The starting design is a nanobody that lies across a mostly helical face of its target, a polymerase nucleotidyl transferase domain-containing protein. The binding effects described here may not match experiment, because both structures and outcomes are model predictions.

Target sequence: MNSILQDRLDAIKELYKRYKVRSLYSFGSVNTPRFTEHSDIDLLIEFDPSISLEEYADNCFSLRARLVKLFKRKIDLVTNRSLSNPYFIADIEQGKQLLYGAL

Starting nanobody: QVQLQESGGGLEQPGGSLRLSCATSGVLFNLLGMGWYRQAPGKQRELVATFASRRIILYADFVEGRFTISRDNAKNTVYLQMNGLRPEDTAVYYCHAGQLDESRGEEVHYWGQGTQVTVSS

Predicted structure:
Amino acid sequence: MNSILQDRLDAIKELYKRYKVRSLYSFGSVNTPRFTEHSDIDLLIEFDPSISLEEYADNCFSLRARLVKLFKRKIDLVTNRSLSNPYFIADIEQGKQLLYGAL
Amino acid sequence: QVQLQESGGGLEQPGGSLRLSCATSGVLFNLLGMGWYRQAPGKQRELVATFASRRIILYADFVEGRFTISRDNAKNTVYLQMNGLRPEDTAVYYCHAGQLDESRGEEVHYWGQGTQVTVSS
């Protein structure tokens, strides 16, 4: 696990509880040697399936804003519900790393 | 203060199209959650489509691919292209913006005054 993620796991866990996150994965360059100080952090999030669409929308925007503050860099947040391109989905599944949550 | 101004509502026939616009003013670069809700007579206000983040676009199931949300960040404007309109789409459509007030740790929600969309035979 990249140290930028590892060093912030406790703060990430507090955000998960607040926003009803069931699981969080990192993907993209943060999981590779290509990660730099200019790289975005790409995160795949799954929320508790019982939340309403409205709470889902609110939690997405609020959680992203708090993660930007925590990491002091751009966050590309995606969710399984928002994914539709099968090639992008396959690339995420190949390279994703679980940060928090039970499978 | 964030202010939202909707336009583009009106009367259409079934199968017709309308394009809604929502211009925003005030502190705009922090508005990451922008989109559209609607309220039909006797119903609760419900989400139609929103940018929940830069990469997360959400549509309600009833949209069924007929509506497309888009935005122009240079103009601080969000749009809703509504195609294949049906009588059940009749409602007041509200522009919505969501902002996290980081100093208070609270979500703040802003609403426009609404624009009427009416679909009749």

Residues are numbered sequentially along each chain, without an antibody numbering scheme. The binder's framework residues Tyr37 and Leu47 rest against target Glu54. Its CDR2 loop runs from the helix bearing target Leu53 and Cys60 to a neighboring strand, where binder Arg54 and Arg55 form salt bridges with target Asp76. CDR3 reaches farther along the helix, from target Ser62 to Lys69. Each candidate is made from, and compared with, the best design so far, called the baseline.

## Candidate 1: H109D

Binder His109, in CDR3, only grazes target Asp58. The model says H109D weakens the interface, and it cannot place the variant reliably. Repulsion between neighboring carboxylates is a plausible cause. His109 stays.

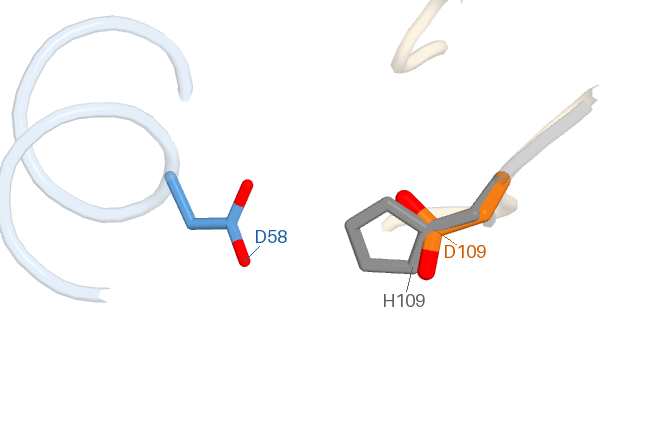
H109D is overlaid on the baseline pose near target Asp58, with the old side chain in gray, the new one in orange and target residues in blue. In every panel, a dashed line is a polar contact in that particular model; the discussion ignores those that don't recur across predictions.

## Candidate 2: E107F

Binder Glu107, also in CDR3, hydrogen bonds to target Tyr19 and Ser62. What E107F is predicted to do to binding is weaken it. The ring settles against target Asp58 and Phe61 but cannot supply those hydrogen bonds, and binder Gly105 loses its backbone bond to target Arg66. The new packing apparently does not repay these losses, so Glu107 is retained.

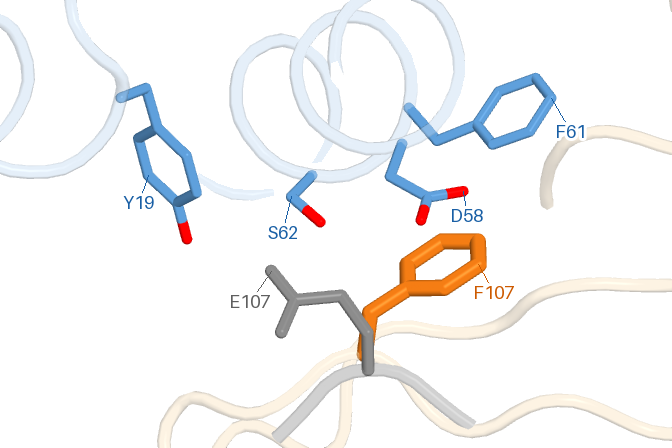
E107F is shown with target Tyr19, Asp58, Phe61 and Ser62.

## Candidate 3: L100K

The binder is altered by L100K, replacing a CDR3 leucine that lies against target Ala65 and Arg66. Its predicted grip is greatly loosened, and no dependable pose emerges. Lysine probably suffers from bringing positive charge to a stretch of helix already carrying Arg66 and Lys69. The baseline stands.

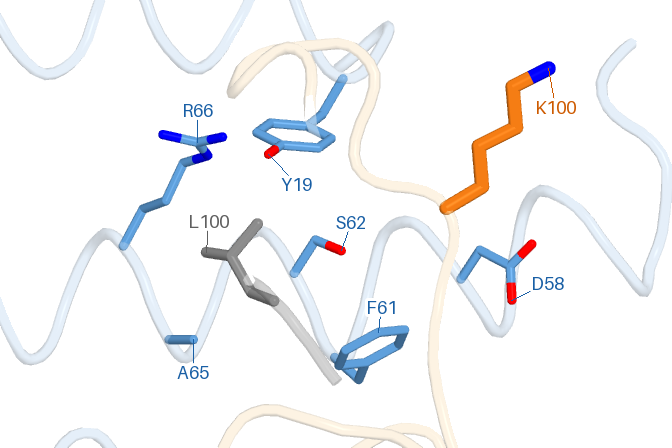
L100K is overlaid on the baseline pose near target Ser62, Ala65 and Arg66.

## Candidate 4: I56R

Binder Ile56, in CDR2, nestles among target Cys60, Leu77, Val78 and Ser82. Once I56R is in the sequence, affinity is expected to be much lower, and the binder's position becomes uncertain. A long, charged side chain is probably costly to bury in this largely nonpolar site. Ile56 remains.

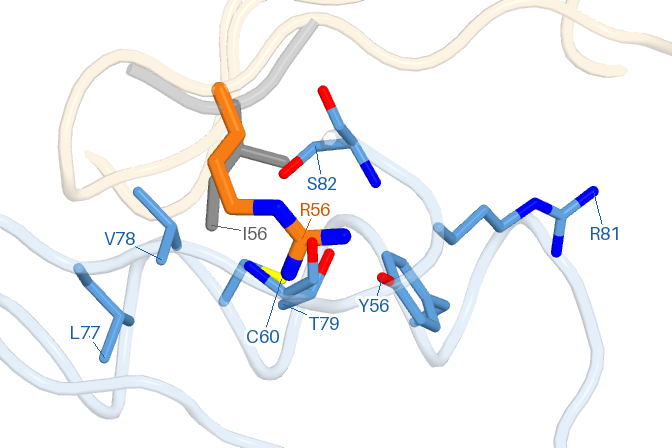
I56R is overlaid on the baseline pose among target Cys60, Leu77, Val78 and Ser82.

## Candidate 5: L32E

Binder Leu32, in CDR1, makes slight contact with target Phe61. With L32E, predicted binding is essentially untouched. The glutamate lies against Phe61 and forms a salt bridge with target Arg64, but the cost of taking water away from the charges may cancel the gain. The replacement is not adopted.

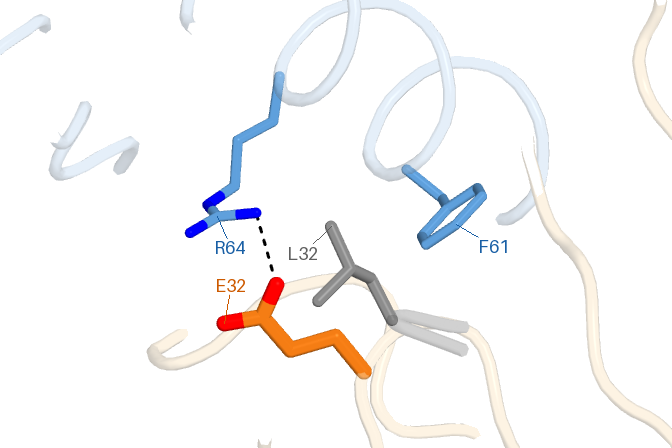
L32E is shown with target Phe61 and Arg64.

## Candidate 6: Y59F

Binder Tyr59, in CDR2, brushes target Leu53 and Arg81. The model says Y59F leaves the interface about as strong as before. Phenylalanine keeps only the light contact with Leu53, and a backbone hydrogen bond between binder Ala52 and target Phe61 disappears. Neither that bond nor the hydroxyl seems to count for much. The baseline keeps Tyr59.

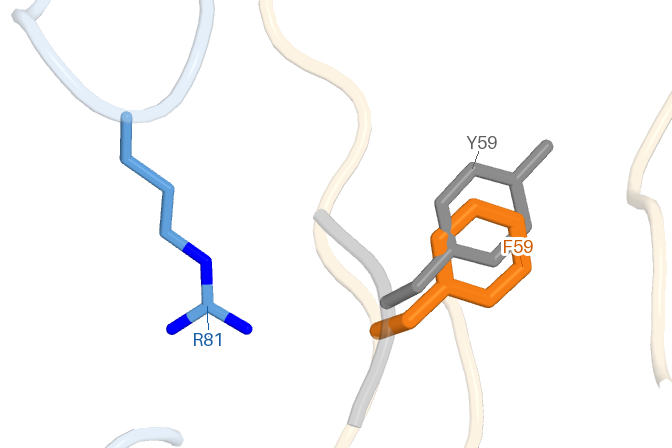
Y59F is shown with target Arg81.

## Candidate 7: L100Y

This candidate returns to binder Leu100, beside target Ala65 and Arg66. The computed effect of L100Y is to strengthen binding. Tyrosine lies against target Ser62 and Arg66, although binder Gly105 gives up its backbone bond to Arg66. In this pose, an uncharged ring may suit the arginine's flat guanidinium group. L100Y enters the baseline.

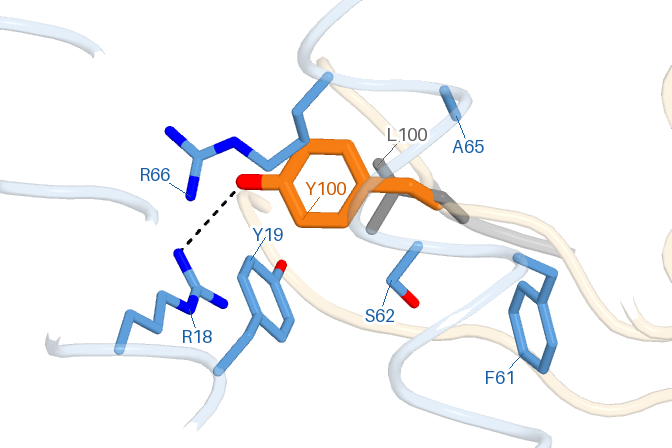
L100Y is shown with target residues including Ser62, Ala65 and Arg66.

## Candidate 8: G98Y+Y100H+G105A

The binder is altered in CDR3 by G98Y+Y100H+G105A. Beforehand, Gly98 skims target Phe61, Tyr100 contacts target Ser62 and Arg66, and the Gly105 backbone hydrogen bonds to target Arg18. The modelled grip is sharply loosened, with no trustworthy pose. Losing the glycines may crowd or strain the loop, but no single replacement can be blamed. All are discarded.

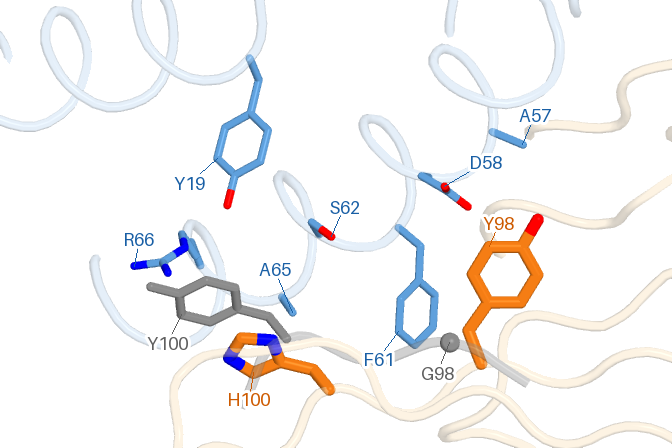
Y100H and G98Y are shown with target residues including Phe61, Ser62 and Arg66.

## Candidate 9: E106W

Binder Glu106 sits at the edge of the interface, just reaching target Arg18. Once E106W is in the sequence, predicted affinity is far lower, and the complex cannot be modelled with confidence. So slight a contact does not explain the drop, though losing a negative charge near the target's arginines could contribute. Glu106 is kept.

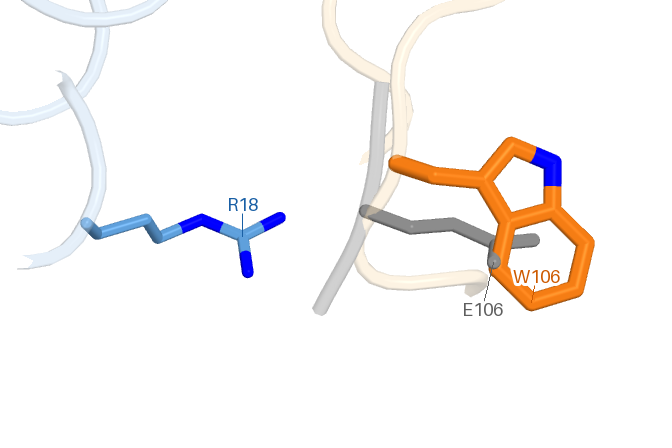
E106W is shown with target Arg18.

## Candidate 10: G98S

Binder Gly98 has only a glancing contact with target Phe61. If G98S were made, binding would be expected to suffer. Serine engages the ring no better, and binder Tyr100 loses contact with target Ser62. A hydroxyl may be poorly satisfied beside this nonpolar surface. The baseline is unchanged.

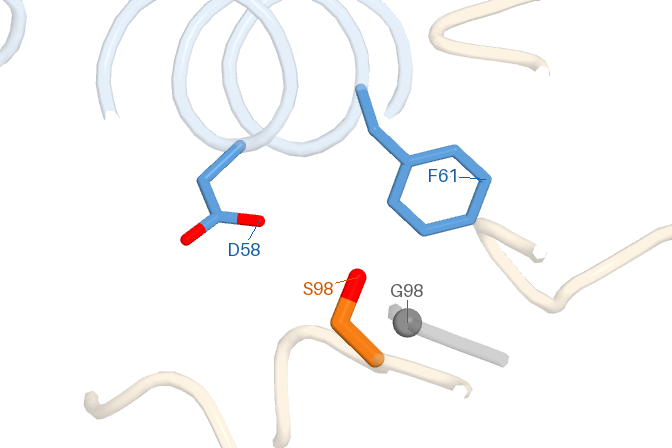
G98S is shown with target Asp58 and Phe61.

## Candidate 11: G98A

The same glycine, at the margin of target Phe61, now becomes alanine. The model says G98A strengthens the interface. The new methyl group presses against Phe61, as does binder Leu32, and the backbones of binder Leu31 and Leu32 hydrogen bond to target Arg64. In exchange, binder Tyr37, Ala52 and Ile56 lose their links to target Glu54, Phe61 and Cys60, respectively.

The comparison with serine suggests that a small nonpolar group fits here, and the binder seems to resettle around it. G98A joins the baseline.

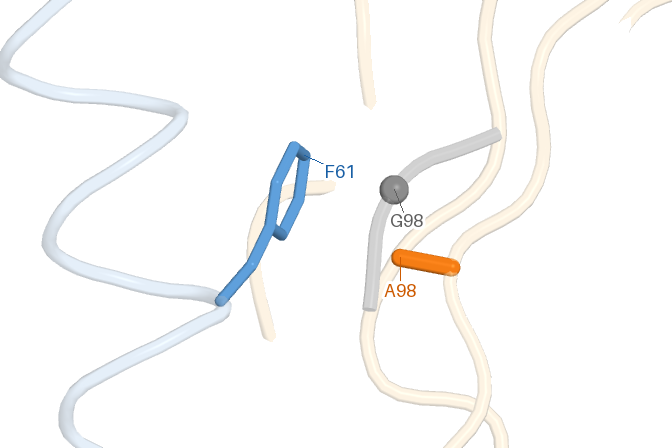
G98A is shown with target Phe61.

## Candidate 12: N30D

Binder Asn30, in CDR1, has no persistent contact with the target. What N30D does to predicted binding is weaken it severely, leaving the pose unresolved. The contacts offer no explanation, although an effect on the shape of CDR1 is conceivable. Asn30 stays.

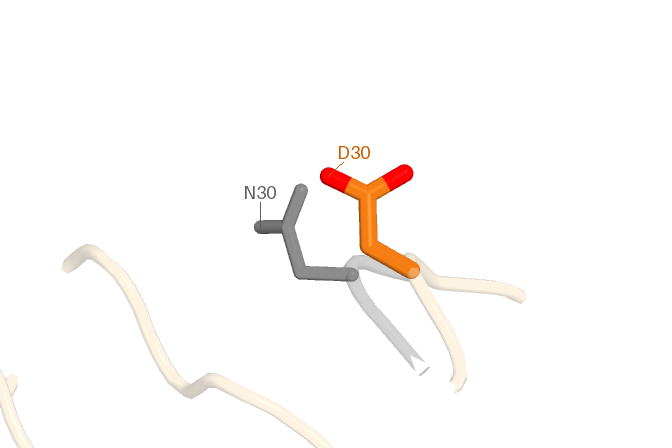
N30D is overlaid on the baseline pose, with no target residue close enough to draw.

## Candidate 13: L58W

The binder is altered by L58W, at a CDR2 leucine fitted against target Leu53, Tyr56 and Ala57. Its computed grip becomes much looser, and the model finds no convincing placement. Tryptophan is also hydrophobic, so the likely difficulty is its bulk in a space that leucine already fills. Leu58 is retained.

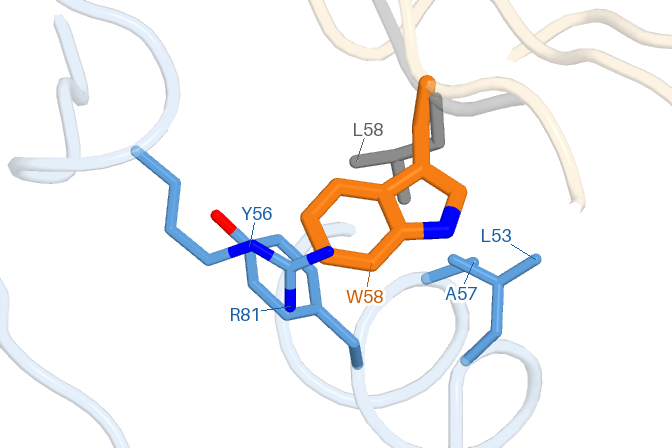
L58W is overlaid on the baseline pose near target Leu53, Tyr56, Ala57 and Arg81.

## Candidate 14: Y100G

In the current baseline, binder Tyr100 has shifted to lie against target Ala65, Val68 and Lys69. Once Y100G is in the sequence, predicted affinity is about the same. Glycine makes no lasting contact and binder Gly105 loses a backbone bond to Lys69, but binder Glu102 moves against Val68. The loop may be compensating, and the ring appears dispensable with Ala98 present. The baseline nevertheless keeps Tyr100.

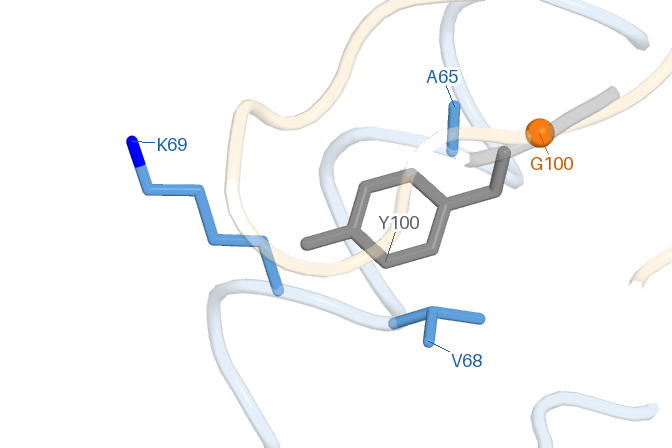
Y100G is shown with target Ala65, Val68 and Lys69.

## Candidate 15: S53N+I56N+E107W

Binder Ser53 hydrogen bonds to the backbone of target Leu77, Ile56 covers target Leu77 through Thr79 and Ser82, and Glu107 hydrogen bonds to target Ser62. If S53N+I56N+E107W were made, binding is predicted to be badly compromised, with no well-defined pose. A polar residue at position 56 is a reasonable suspect, given I56R, but the effects cannot be separated. None is carried forward.

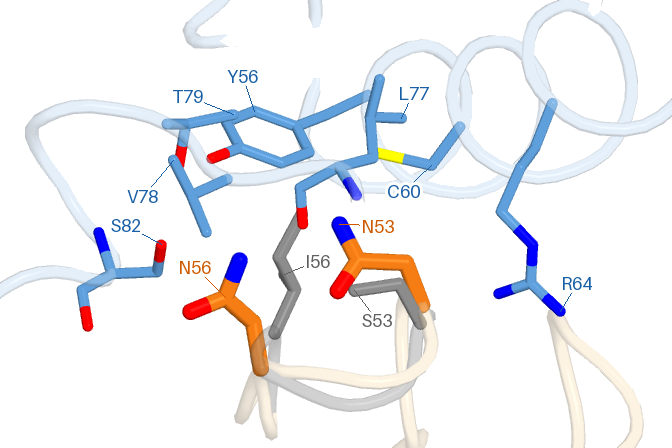
I56N and S53N are overlaid on the baseline pose near target Cys60, Leu77, Val78, Thr79 and Ser82.

## Candidate 16: I57T+Y100L+E107P

Binder Ile57, in CDR2, makes no regular target contact, Tyr100 meets target Ala65, Val68 and Lys69, and Glu107 bonds to target Ser62. The model says I57T+Y100L+E107P strengthens the interface. Thr57 stays clear of the target, the restored Leu100 contacts Ala65 and Val68, and Pro107 sits against target Phe61 and Ser62. Binder Glu106 gains a salt bridge with target Arg66, and the backbone bond to Lys69 passes from binder Gly105 to Ser103.

Proline may hold CDR3 in a favorable shape, but no candidate isolates its contribution. All three replacements enter the baseline.

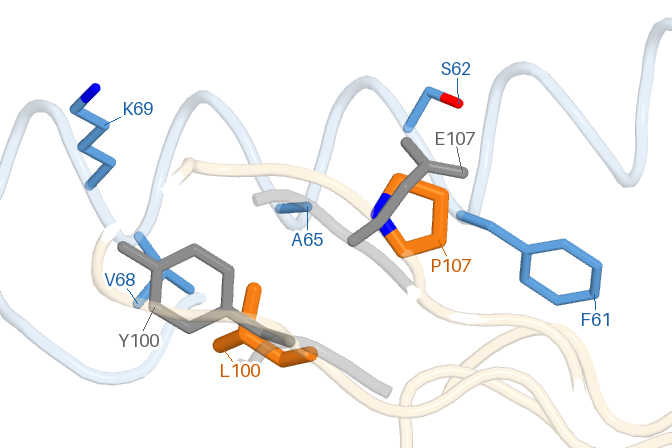
Y100L and E107P are shown with target Phe61, Ser62, Ala65, Val68 and Lys69.

## Candidate 17: R54E

Binder Arg54, in CDR2, forms a salt bridge with target Asp76. The predicted effect of R54E is to leave binding much as it is. Glutamate pairs with target Lys74 instead, while remaining near the like charge of Asp76. Binder Arg55 and Gly105 gain backbone bonds to target Ser82 and Arg66, respectively. Having partners of both signs nearby probably allows the reversal. Arg54 is kept.

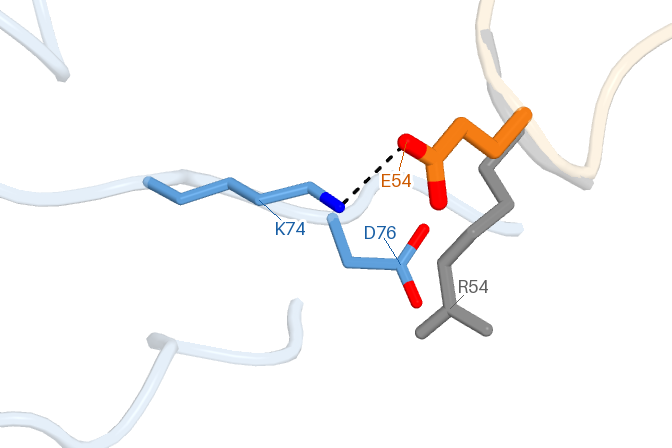
R54E is shown with target Lys74 and Asp76.

## What the target favors

The best design is candidate 16, which differs from the start by I57T+G98A+E107P. Its predicted binding is far better than the starting design's, although confidence in the modelled interface is only moderate.

Final nanobody: QVQLQESGGGLEQPGGSLRLSCATSGVLFNLLGMGWYRQAPGKQRELVATFASRRITLYADFVEGRFTISRDNAKNTVYLQMNGLRPEDTAVYYCHAAQLDESRGEPVHYWGQGTQVTVSS

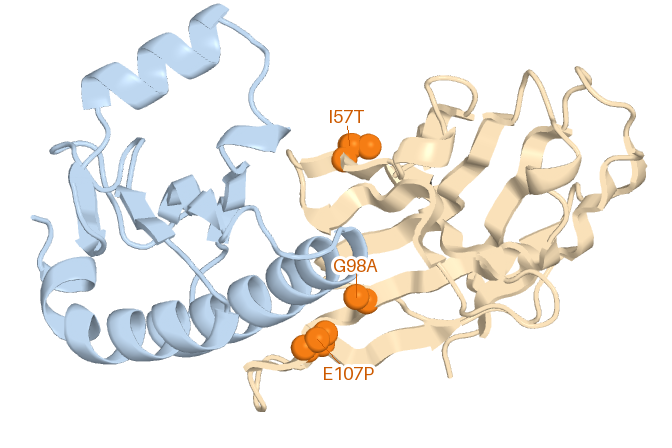
The final complex is shown with the target in pale blue, the binder in pale orange and the side chains that differ from the start as orange spheres.

The predictions favor nonpolar side chains of modest size at the core. In CDR2, binder Ile56 covers the target strand around Leu77 and Val78, and binder Leu58 fits against target Leu53, Tyr56 and Ala57. Target Phe61 gathers binder Leu32, His96, Ala98 and Pro107. Alanine at position 98 is preferred to glycine or serine, whereas proline at 107 is supported only in combination. Binder position 100 accepts leucine, tyrosine or even glycine, depending on the surrounding sequence.

Polar contacts border this core in the model. The CDR1 backbone bonds to target Arg64, binder Glu106 pairs with target Arg66, and binder Arg54 and Arg55 pair with target Asp76, though position 54 also tolerates glutamate. An added salt bridge, as in L32E, need not improve predicted binding.

In the binder, the predictions argue against positive charge at 56 or 100, tryptophan at 58 or 106, phenylalanine at 107, and aspartate at 30 or 109. Positions 30, 106 and 109 have little or no target contact when replaced, so a sparse set of contacts is no assurance that a residue is free to change.